# Design review: a minibinder against a bacterial XRE family transcriptional regulator

The binder covers a mixed acidic and nonpolar surface on this bacterial XRE family regulator. It spans a helix bearing both carboxylates and hydrophobic side chains, a largely nonpolar loop and the helix after it, and an aspartate cluster near the C-terminus.

Target sequence: MTAQIIKRNGKPEYAVLPYDEYQDMVARLEDLEDIAAADEVMAALKRGEEELIPAELGDALMQGESPIRVWRQYRGVTQAALANAAGITAAYVSQLEAGKRQPSVEVLRAMARKLSVDIDDLLSAAAD

Starting binder sequence: MNLEIVLQRLPGPEPRFFMAATLRDDDGTVVYEVPSMPLRKERIVRGFLKRLIRAAEEHGLDEAAAALRATLAALNRGELDHVRIQ

This is the structural model for those sequences.
Amino acid sequence: MTAQIIKRNGKPEYAVLPYDEYQDMVARLEDLEDIAAADEVMAALKRGEEELIPAELGDALMQGESPIRVWRQYRGVTQAALANAAGITAAYVSQLEAGKRQPSVEVLRAMARKLSVDIDDLLSAAAD
Amino acid sequence: MNLEIVLQRLPGPEPRFFMAATLRDDDGTVVYEVPSMPLRKERIVRGFLKRLIRAAEEHGLDEAAAALRATLAALNRGELDHVRIQ
């Protein structure tokens, strides 16, 4: 890589380089940033700061099972216990898991807290 | 095929993905693996795809590398919703 340096008062201020070399530099920086982000996730797993999930749980989510049901069963929480924590009835939890109703933000927050997950982990495709 | 990958965009207000991947050489030995996990940022998904591509190229796994590059390109265009390769 060859760059021409423009100086002011003997101090480098600007560099001029071919545009394709500039594009290559930007692309390499983006690659490094992306890879660093993935590497940090793997390092966080090693430190116990990230949670692995079983392949079966991931498969259930992929197949469109209710995220509320999937996480509840994985945590070993009954519908009644989840309902109690969220201040709703067990019948309402059953309706949420069947996709017959959409929970309020407050209900989602309470369920996420009980199940030790982020609220976003309990969301499904709302356009159903 | 040398590549098993599942990558899916999850619903919600923020971009989130589910990813799991295993890359194997011709002997069946795992060369690189992404454990089953939700990922909170597209940048992380790109990073894992780039790691998988590098490993595939280093081991001469051209079909896997091509599939991974197509997946990365679809992600970068905002066109990726669900990918399953076996």
């Amino acid at each position: 890589m060859t760059a021409q340096i423009i100086k002011r008062n003997g101090k480098p201020e600007y560099a001029v380089l071919p545009y394709d070399e500039y594009q290559d530099m930007v692309a390499r920086l983006e690659d490094l940033e992306d890879i660093a982000a993935a590497d940090e996730v793997m390092a966080a797993l090693k430190r116990g700061e990230e949670e692995l999930i079983p392949a079966e749980l991931g498969d259930a989510l992929m197949q469109g099972e209710s995220p509320i049901r999937v996480w509840r069963q994985y945590r070993g929480v009954t519908q009644a216990a989840l309902a109690n924590a969220a201040g709703i009835t067990a019948a309402y939890v059953s309706q949420l898991e069947a996709g017959k109703r959409q929970p309020s933000v407050e209900v989602l927050r309470a369920m996420a807290r009980k199940l030790s997950v982020d609220i976003d982990d309990l969301l499904s495709a709302a356009a159903d | 095929m040398n590549l098993e990958i599942v990558l899916q965009r999850l619903p919600g207000p923020e971009p989130r993905f589910f990813m799991a991947a295993t890359l194997r050489d011709d002997d069946g030995t795992v060369v690189y693996e992404v454990p089953s996990m939700p990922l909170r940022k597209e940048r992380i998904v790109r990073g894992f795809l780039k790691r998988l591509i590098r490993a595939a190229e280093e081991h001469g796994l051209d079909e896997a590398a091509a599939a991974l590059r197509a997946t990365l390109a679809a992600l970068n265009r905002g066109e990726l919703d669900h990918v399953r390769i076996q």

All structures and binding effects described here are computed, not measured. Each mutant is compared with the template, meaning the best design so far.

## The strand edge, the acidic helix and nearby loops

In a word, the prediction for S36W is neutral. Binder Ser36 makes a backbone hydrogen bond with target Ile53. Tryptophan keeps it and also reaches target Ala55, Gly58 and Met62, while binder Phe18 picks up target Leu61. The contacts do not explain why this extra coverage earns nothing, and serine stays.

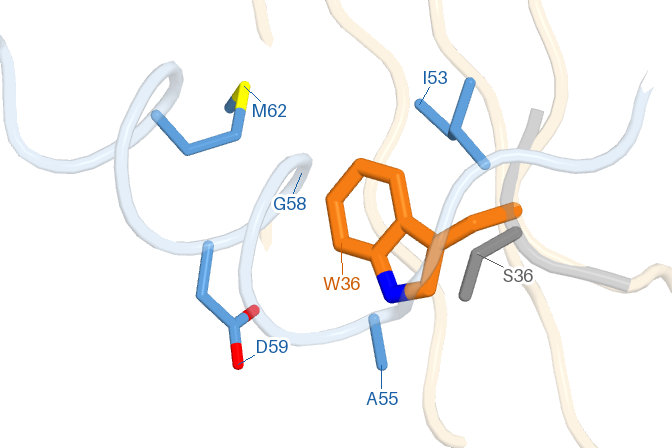
S36W beside target Ile53, Ala55, Gly58 and Met62, with the old side chain gray, the new one orange and target residues blue. In every panel, a dashed line is a polar contact in that particular model; the description keeps to bonds found in a majority of the models.

The I44D+R46H double substitution reduces predicted affinity. Binder Ile44 rests against target Ala37 and Val41, whereas aspartate touches only Val41. Binder His46 stays against target Asp34 but lacks arginine's salt bridge. Either the lost bridge or a carboxylate on a nonpolar patch could be responsible, and neither mutation is kept.

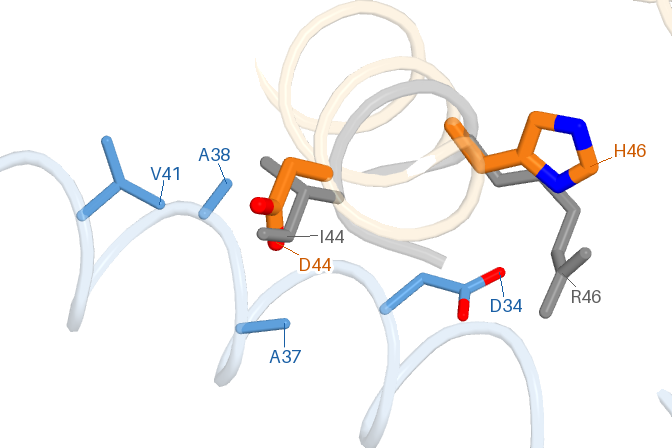
I44D+R46H with target Asp34, Ala37, Ala38 and Val41.

If R16Y is tested, it is expected to come out level with the template. Binder Arg16 lies against target Asp120 and pairs with Asp121, while tyrosine offers only a hydrogen bond to Asp121. Binder Arg40 also loses its bridge to target Asp118. A neutral donor seems adequate here, though arginine remains.

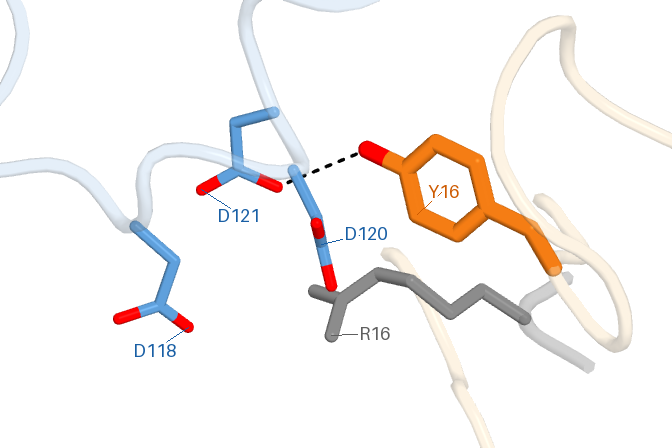
R16Y with target Asp118, Asp120 and Asp121.

Computed affinity following P13L+F48M turns out essentially unchanged. Binder Leu13 only grazes target Leu123, which proline rests against. Binder Met48 covers target Ala38, Val41 and Met42 just as phenylalanine does, suggesting that this patch does not require an aromatic ring. The pair is set aside.

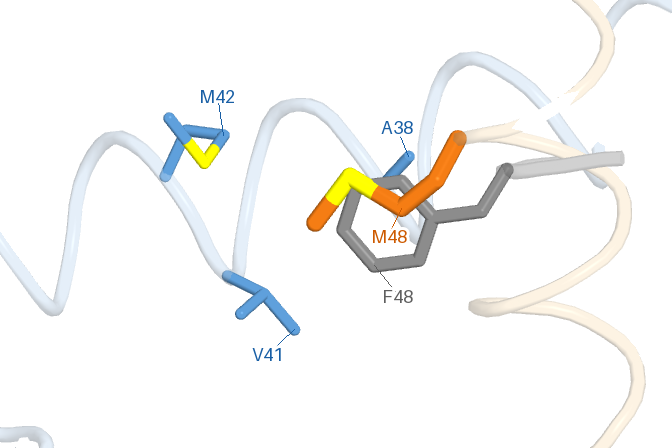
F48M with target Ala38, Val41 and Met42.

With R51Y included, the binder is predicted to track the template closely. Binder Arg51 touches target Ile35 and forms a salt bridge with Asp39. Tyrosine hydrogen-bonds to that aspartate and adds contact with target Ala38, but binder Lys50 loses its packing against target Asp31 and Ile35. Gains and losses may cancel, and Arg51 stays.

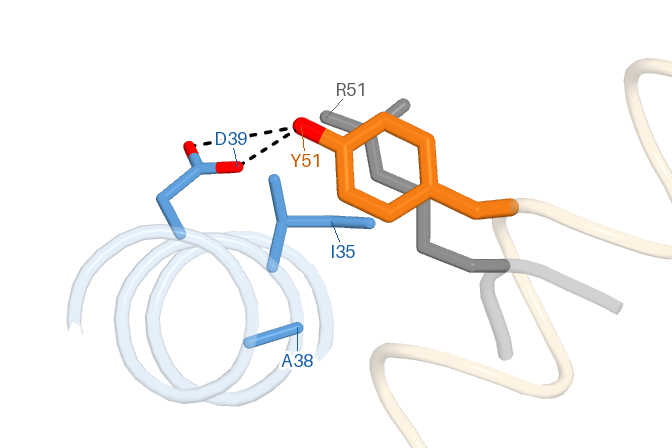
R51Y with target Ile35, Ala38 and Asp39.

## The aspartate cluster and its nonpolar neighbours

The one-word forecast for E14Q is neutral. Binder Glu14 sits near the like charge of target Asp120, and glutamine removes that opposition while making little contact. Binder Leu10 gains target Leu61, but binder Pro11 and Arg16 ease away from target Ser124 and Asp120, respectively. Charge relief alone appears insufficient, and the template stands.

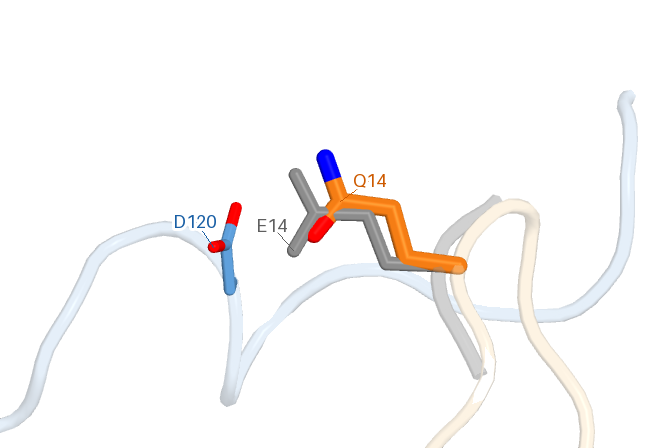
E14Q near target Asp120, with the old binder overlaid on the new pose.

The V6E substitution is neutral with respect to modelled affinity. On the binder's first strand, valine and glutamate both lean on target Met62. Glutamate's methylene groups may supply enough nonpolar surface to stand in for valine, which is retained.

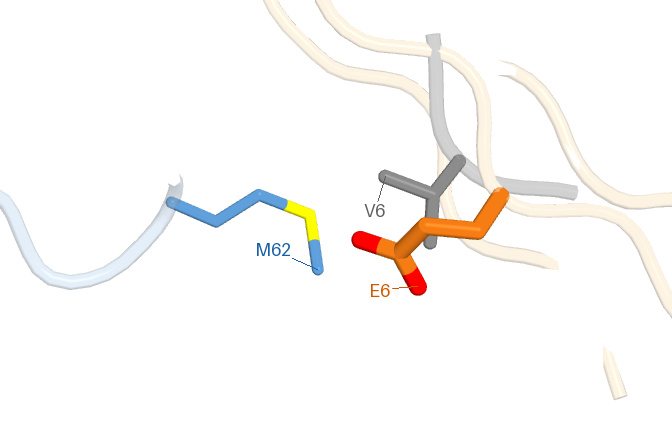
V6E with target Met62.

Put to the test, R16K is predicted to finish even with the template. Lysine preserves the salt bridge to target Asp121 and adds a hydrogen bond to the backbone of target Asp120. Binder Val6 and Pro11 lose touch with target Met62 and Ser124, respectively. Conserved charge plausibly makes the swap tolerable, but it is not adopted.

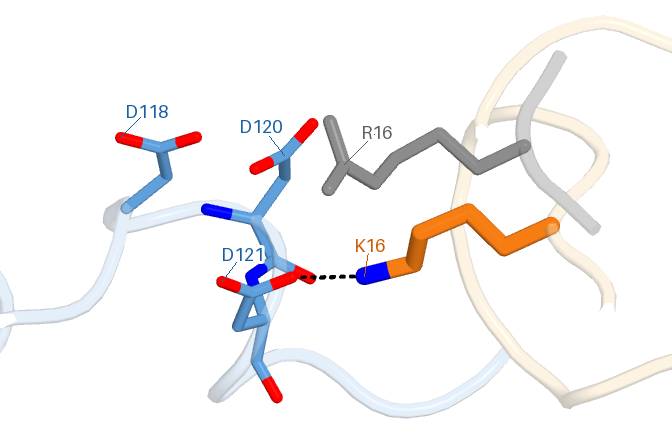
R16K with target Asp118, Asp120 and Asp121.

Predicted affinity following P38R turns out higher. Binder Pro38, in a strand, scarcely reaches target Ile53. Arginine extends to target Trp71 and forms a salt bridge with Asp121, while binder Arg16 gains a bridge to target Asp118 and binder Met37 meets target Leu52. A long cation likely suits this meeting of aromatic and acidic surfaces. P38R joins the template.

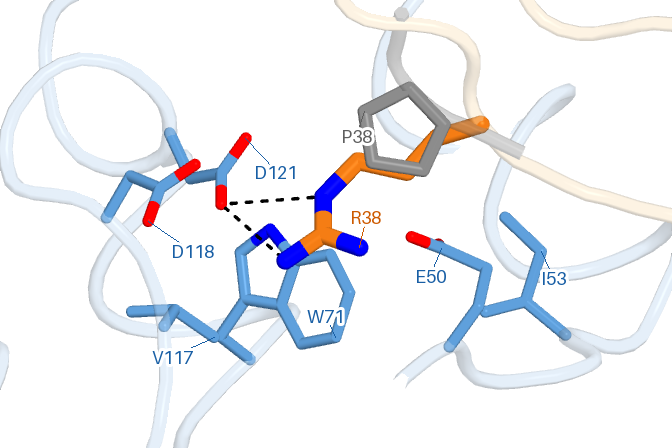
P38R with target Ile53, Trp71, Asp118 and Asp121.

As long as S36T is included, the binder is expected to underperform the template. Threonine keeps the backbone pairing with target Ile53, but a further hydrogen bond from serine to that backbone gives way to simple packing. Binder Arg16 also loses its bridge to target Asp120. The added methyl may misorient the hydroxyl, although tryptophan's tolerance in the earlier template argues against bulk alone. Serine stays.

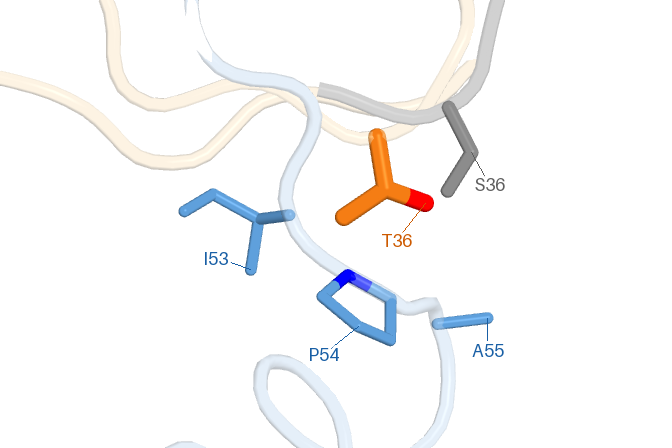
S36T with target Ile53, Pro54 and Ala55.

If I had to sum up the prediction for R16E in a word, it would be worse. Binder Arg16 now bridges target Asp118, Asp120 and Asp121, whereas glutamate holds no lasting contact. Binder Pro13 loses target Leu123, and binder Arg40 its bridge to target Glu50. Since the earlier template accepts lysine and tyrosine, repulsion probably adds to the cost of the missing bridges. The mutation is dropped.

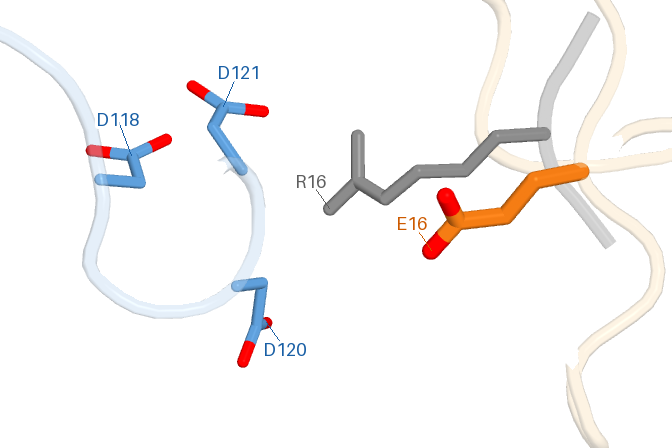
R16E with target Asp118, Asp120 and Asp121.

The R38Y substitution leaves computed affinity about where it is. Tyrosine keeps contact with target Trp71, exchanges the Asp121 salt bridge for a hydrogen bond, and reaches target Ile53 and Leu61. Binder Arg40 gains a bridge to target Asp121 as binder Arg16 loses one to Asp120. Reach and a polar tip may matter more than charge here, but Arg38 remains.

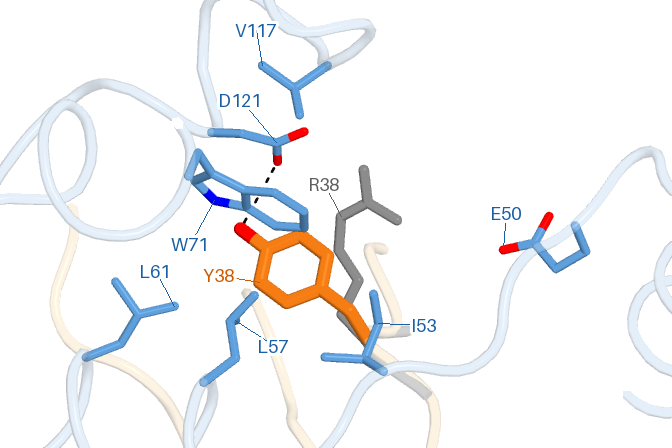
R38Y with target Ile53, Leu61, Trp71 and Asp121.

## The two helical faces

If Q8M is tested, predictions put it ahead of the template. Binder Gln8 touches only target Met62, while methionine also lies along target Gly58 and Asp59. Binder Phe18 gains target Pro54. A flexible nonpolar chain probably fits the space that glycine leaves on this helix better than an amide does. Q8M is carried forward.

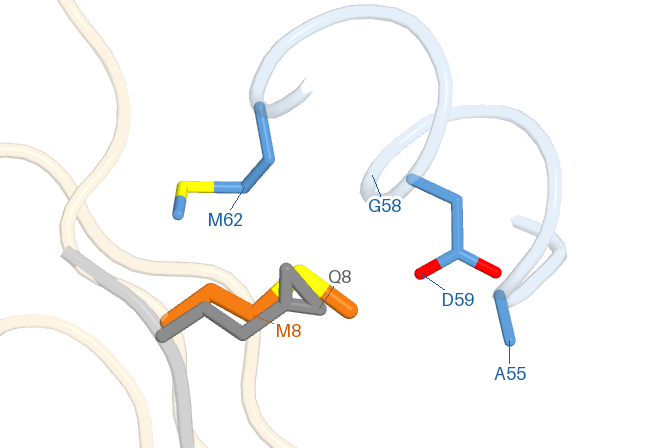
Q8M with target Ala55, Gly58, Asp59 and Met62.

Modelled affinity following R40D+R43Q turns out lower. Binder Arg40 bridges target Glu50 and Asp118, but aspartate finds no stable partner. Binder Arg43 bridges target Glu33 and Asp34, and glutamine replaces those links with a hydrogen bond to Asp34. Losing charge complementarity is the likely cause, though the mutations cannot be judged separately. Both arginines stay.

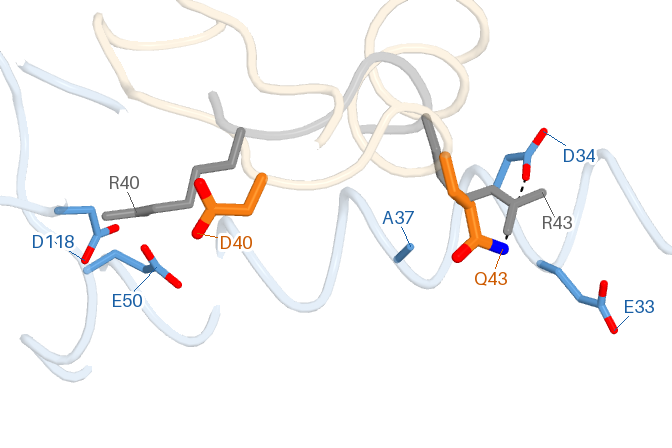
R40D+R43Q with target Glu33, Asp34, Ala37, Glu50 and Asp118.

As long as E14H+F18L is included, the binder is predicted to outbind the template. Binder His14 hydrogen-bonds to target Asp120, replacing a like-charge encounter. Binder Leu18 keeps target Ile53 and Ala55 but gives up phenylalanine's contacts with Pro54 and Gly58, while binder Met8 gains target Ala55. The hydrogen bond, which E14Q lacks, or the repacking could explain the gain, but neither is isolated. Both mutations enter the template.

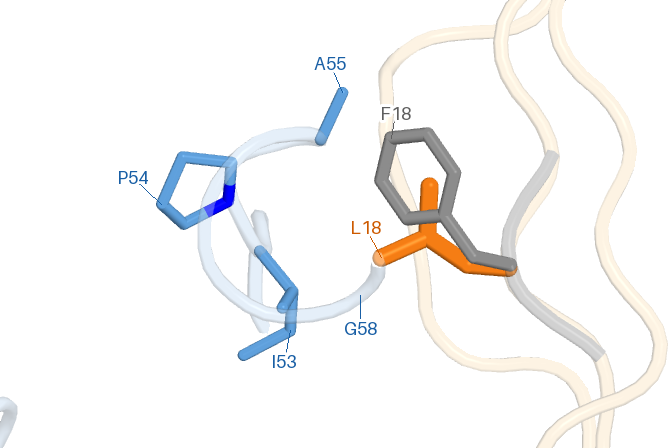
F18L with target Ile53, Pro54, Ala55 and Gly58.

Summed up in a word, the computed effect of I44M is neutral. Methionine covers target Ala37 and Val41 as isoleucine does. Among the shifts elsewhere, binder Leu39 gains target Val41 and binder Lys50 loses target Ile35. Either nonpolar side chain seems to serve, and isoleucine stays.

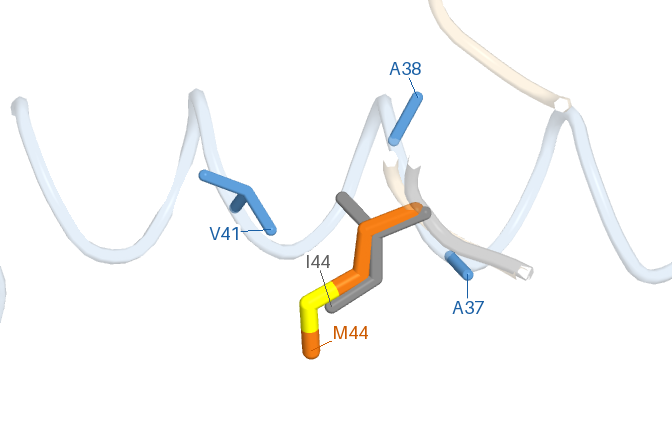
I44M with target Ala37, Ala38 and Val41.

## The whole interface

The best design carries Q8M+E14H+F18L+P38R. It is predicted to bind far better than the starting binder, and its interface is modelled with confidence.

Final binder sequence: MNLEIVLMRLPGPHPRFLMAATLRDDDGTVVYEVPSMRLRKERIVRGFLKRLIRAAEEHGLDEAAAALRATLAALNRGELDHVRIQ

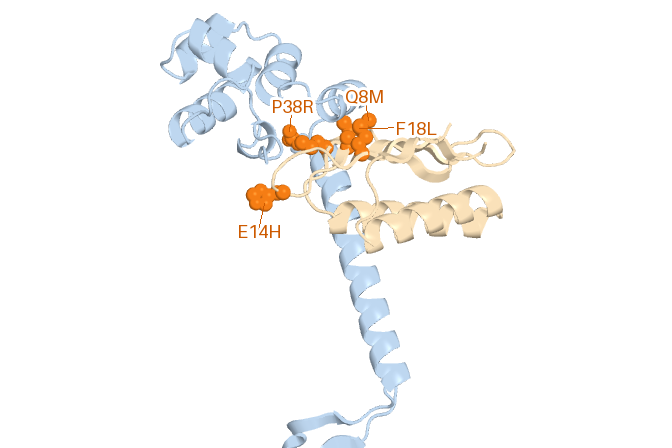
The final complex, with the target pale blue, the binder pale orange and side chains that differ from the start as orange spheres.

At the target's aspartate cluster, the predictions favor cations and hydrogen-bond donors. Binder position 16 accepts arginine, lysine or tyrosine, and position 38 suits arginine or tyrosine reaching target Trp71 and Asp121. Binder His14 is supported only together with Leu18. Binder Arg40 pairs with target Glu50 and Asp118, while binder Arg43, Arg46, Lys50 and Arg51 match the acidic helix, with tyrosine tolerated at 51.

On the nonpolar patches, they favor methionine at binder position 8 and accept isoleucine or methionine at 44 and phenylalanine or methionine at 48. Binder Ser36 holds the backbone of target Ile53.

The predictions argue against threonine at binder position 36, glutamate at 16, and the pairs I44D+R46H and R40D+R43Q. An acid is tolerated at binder position 6, but every mutant that both adds an acid and removes an interface arginine is predicted to bind more weakly.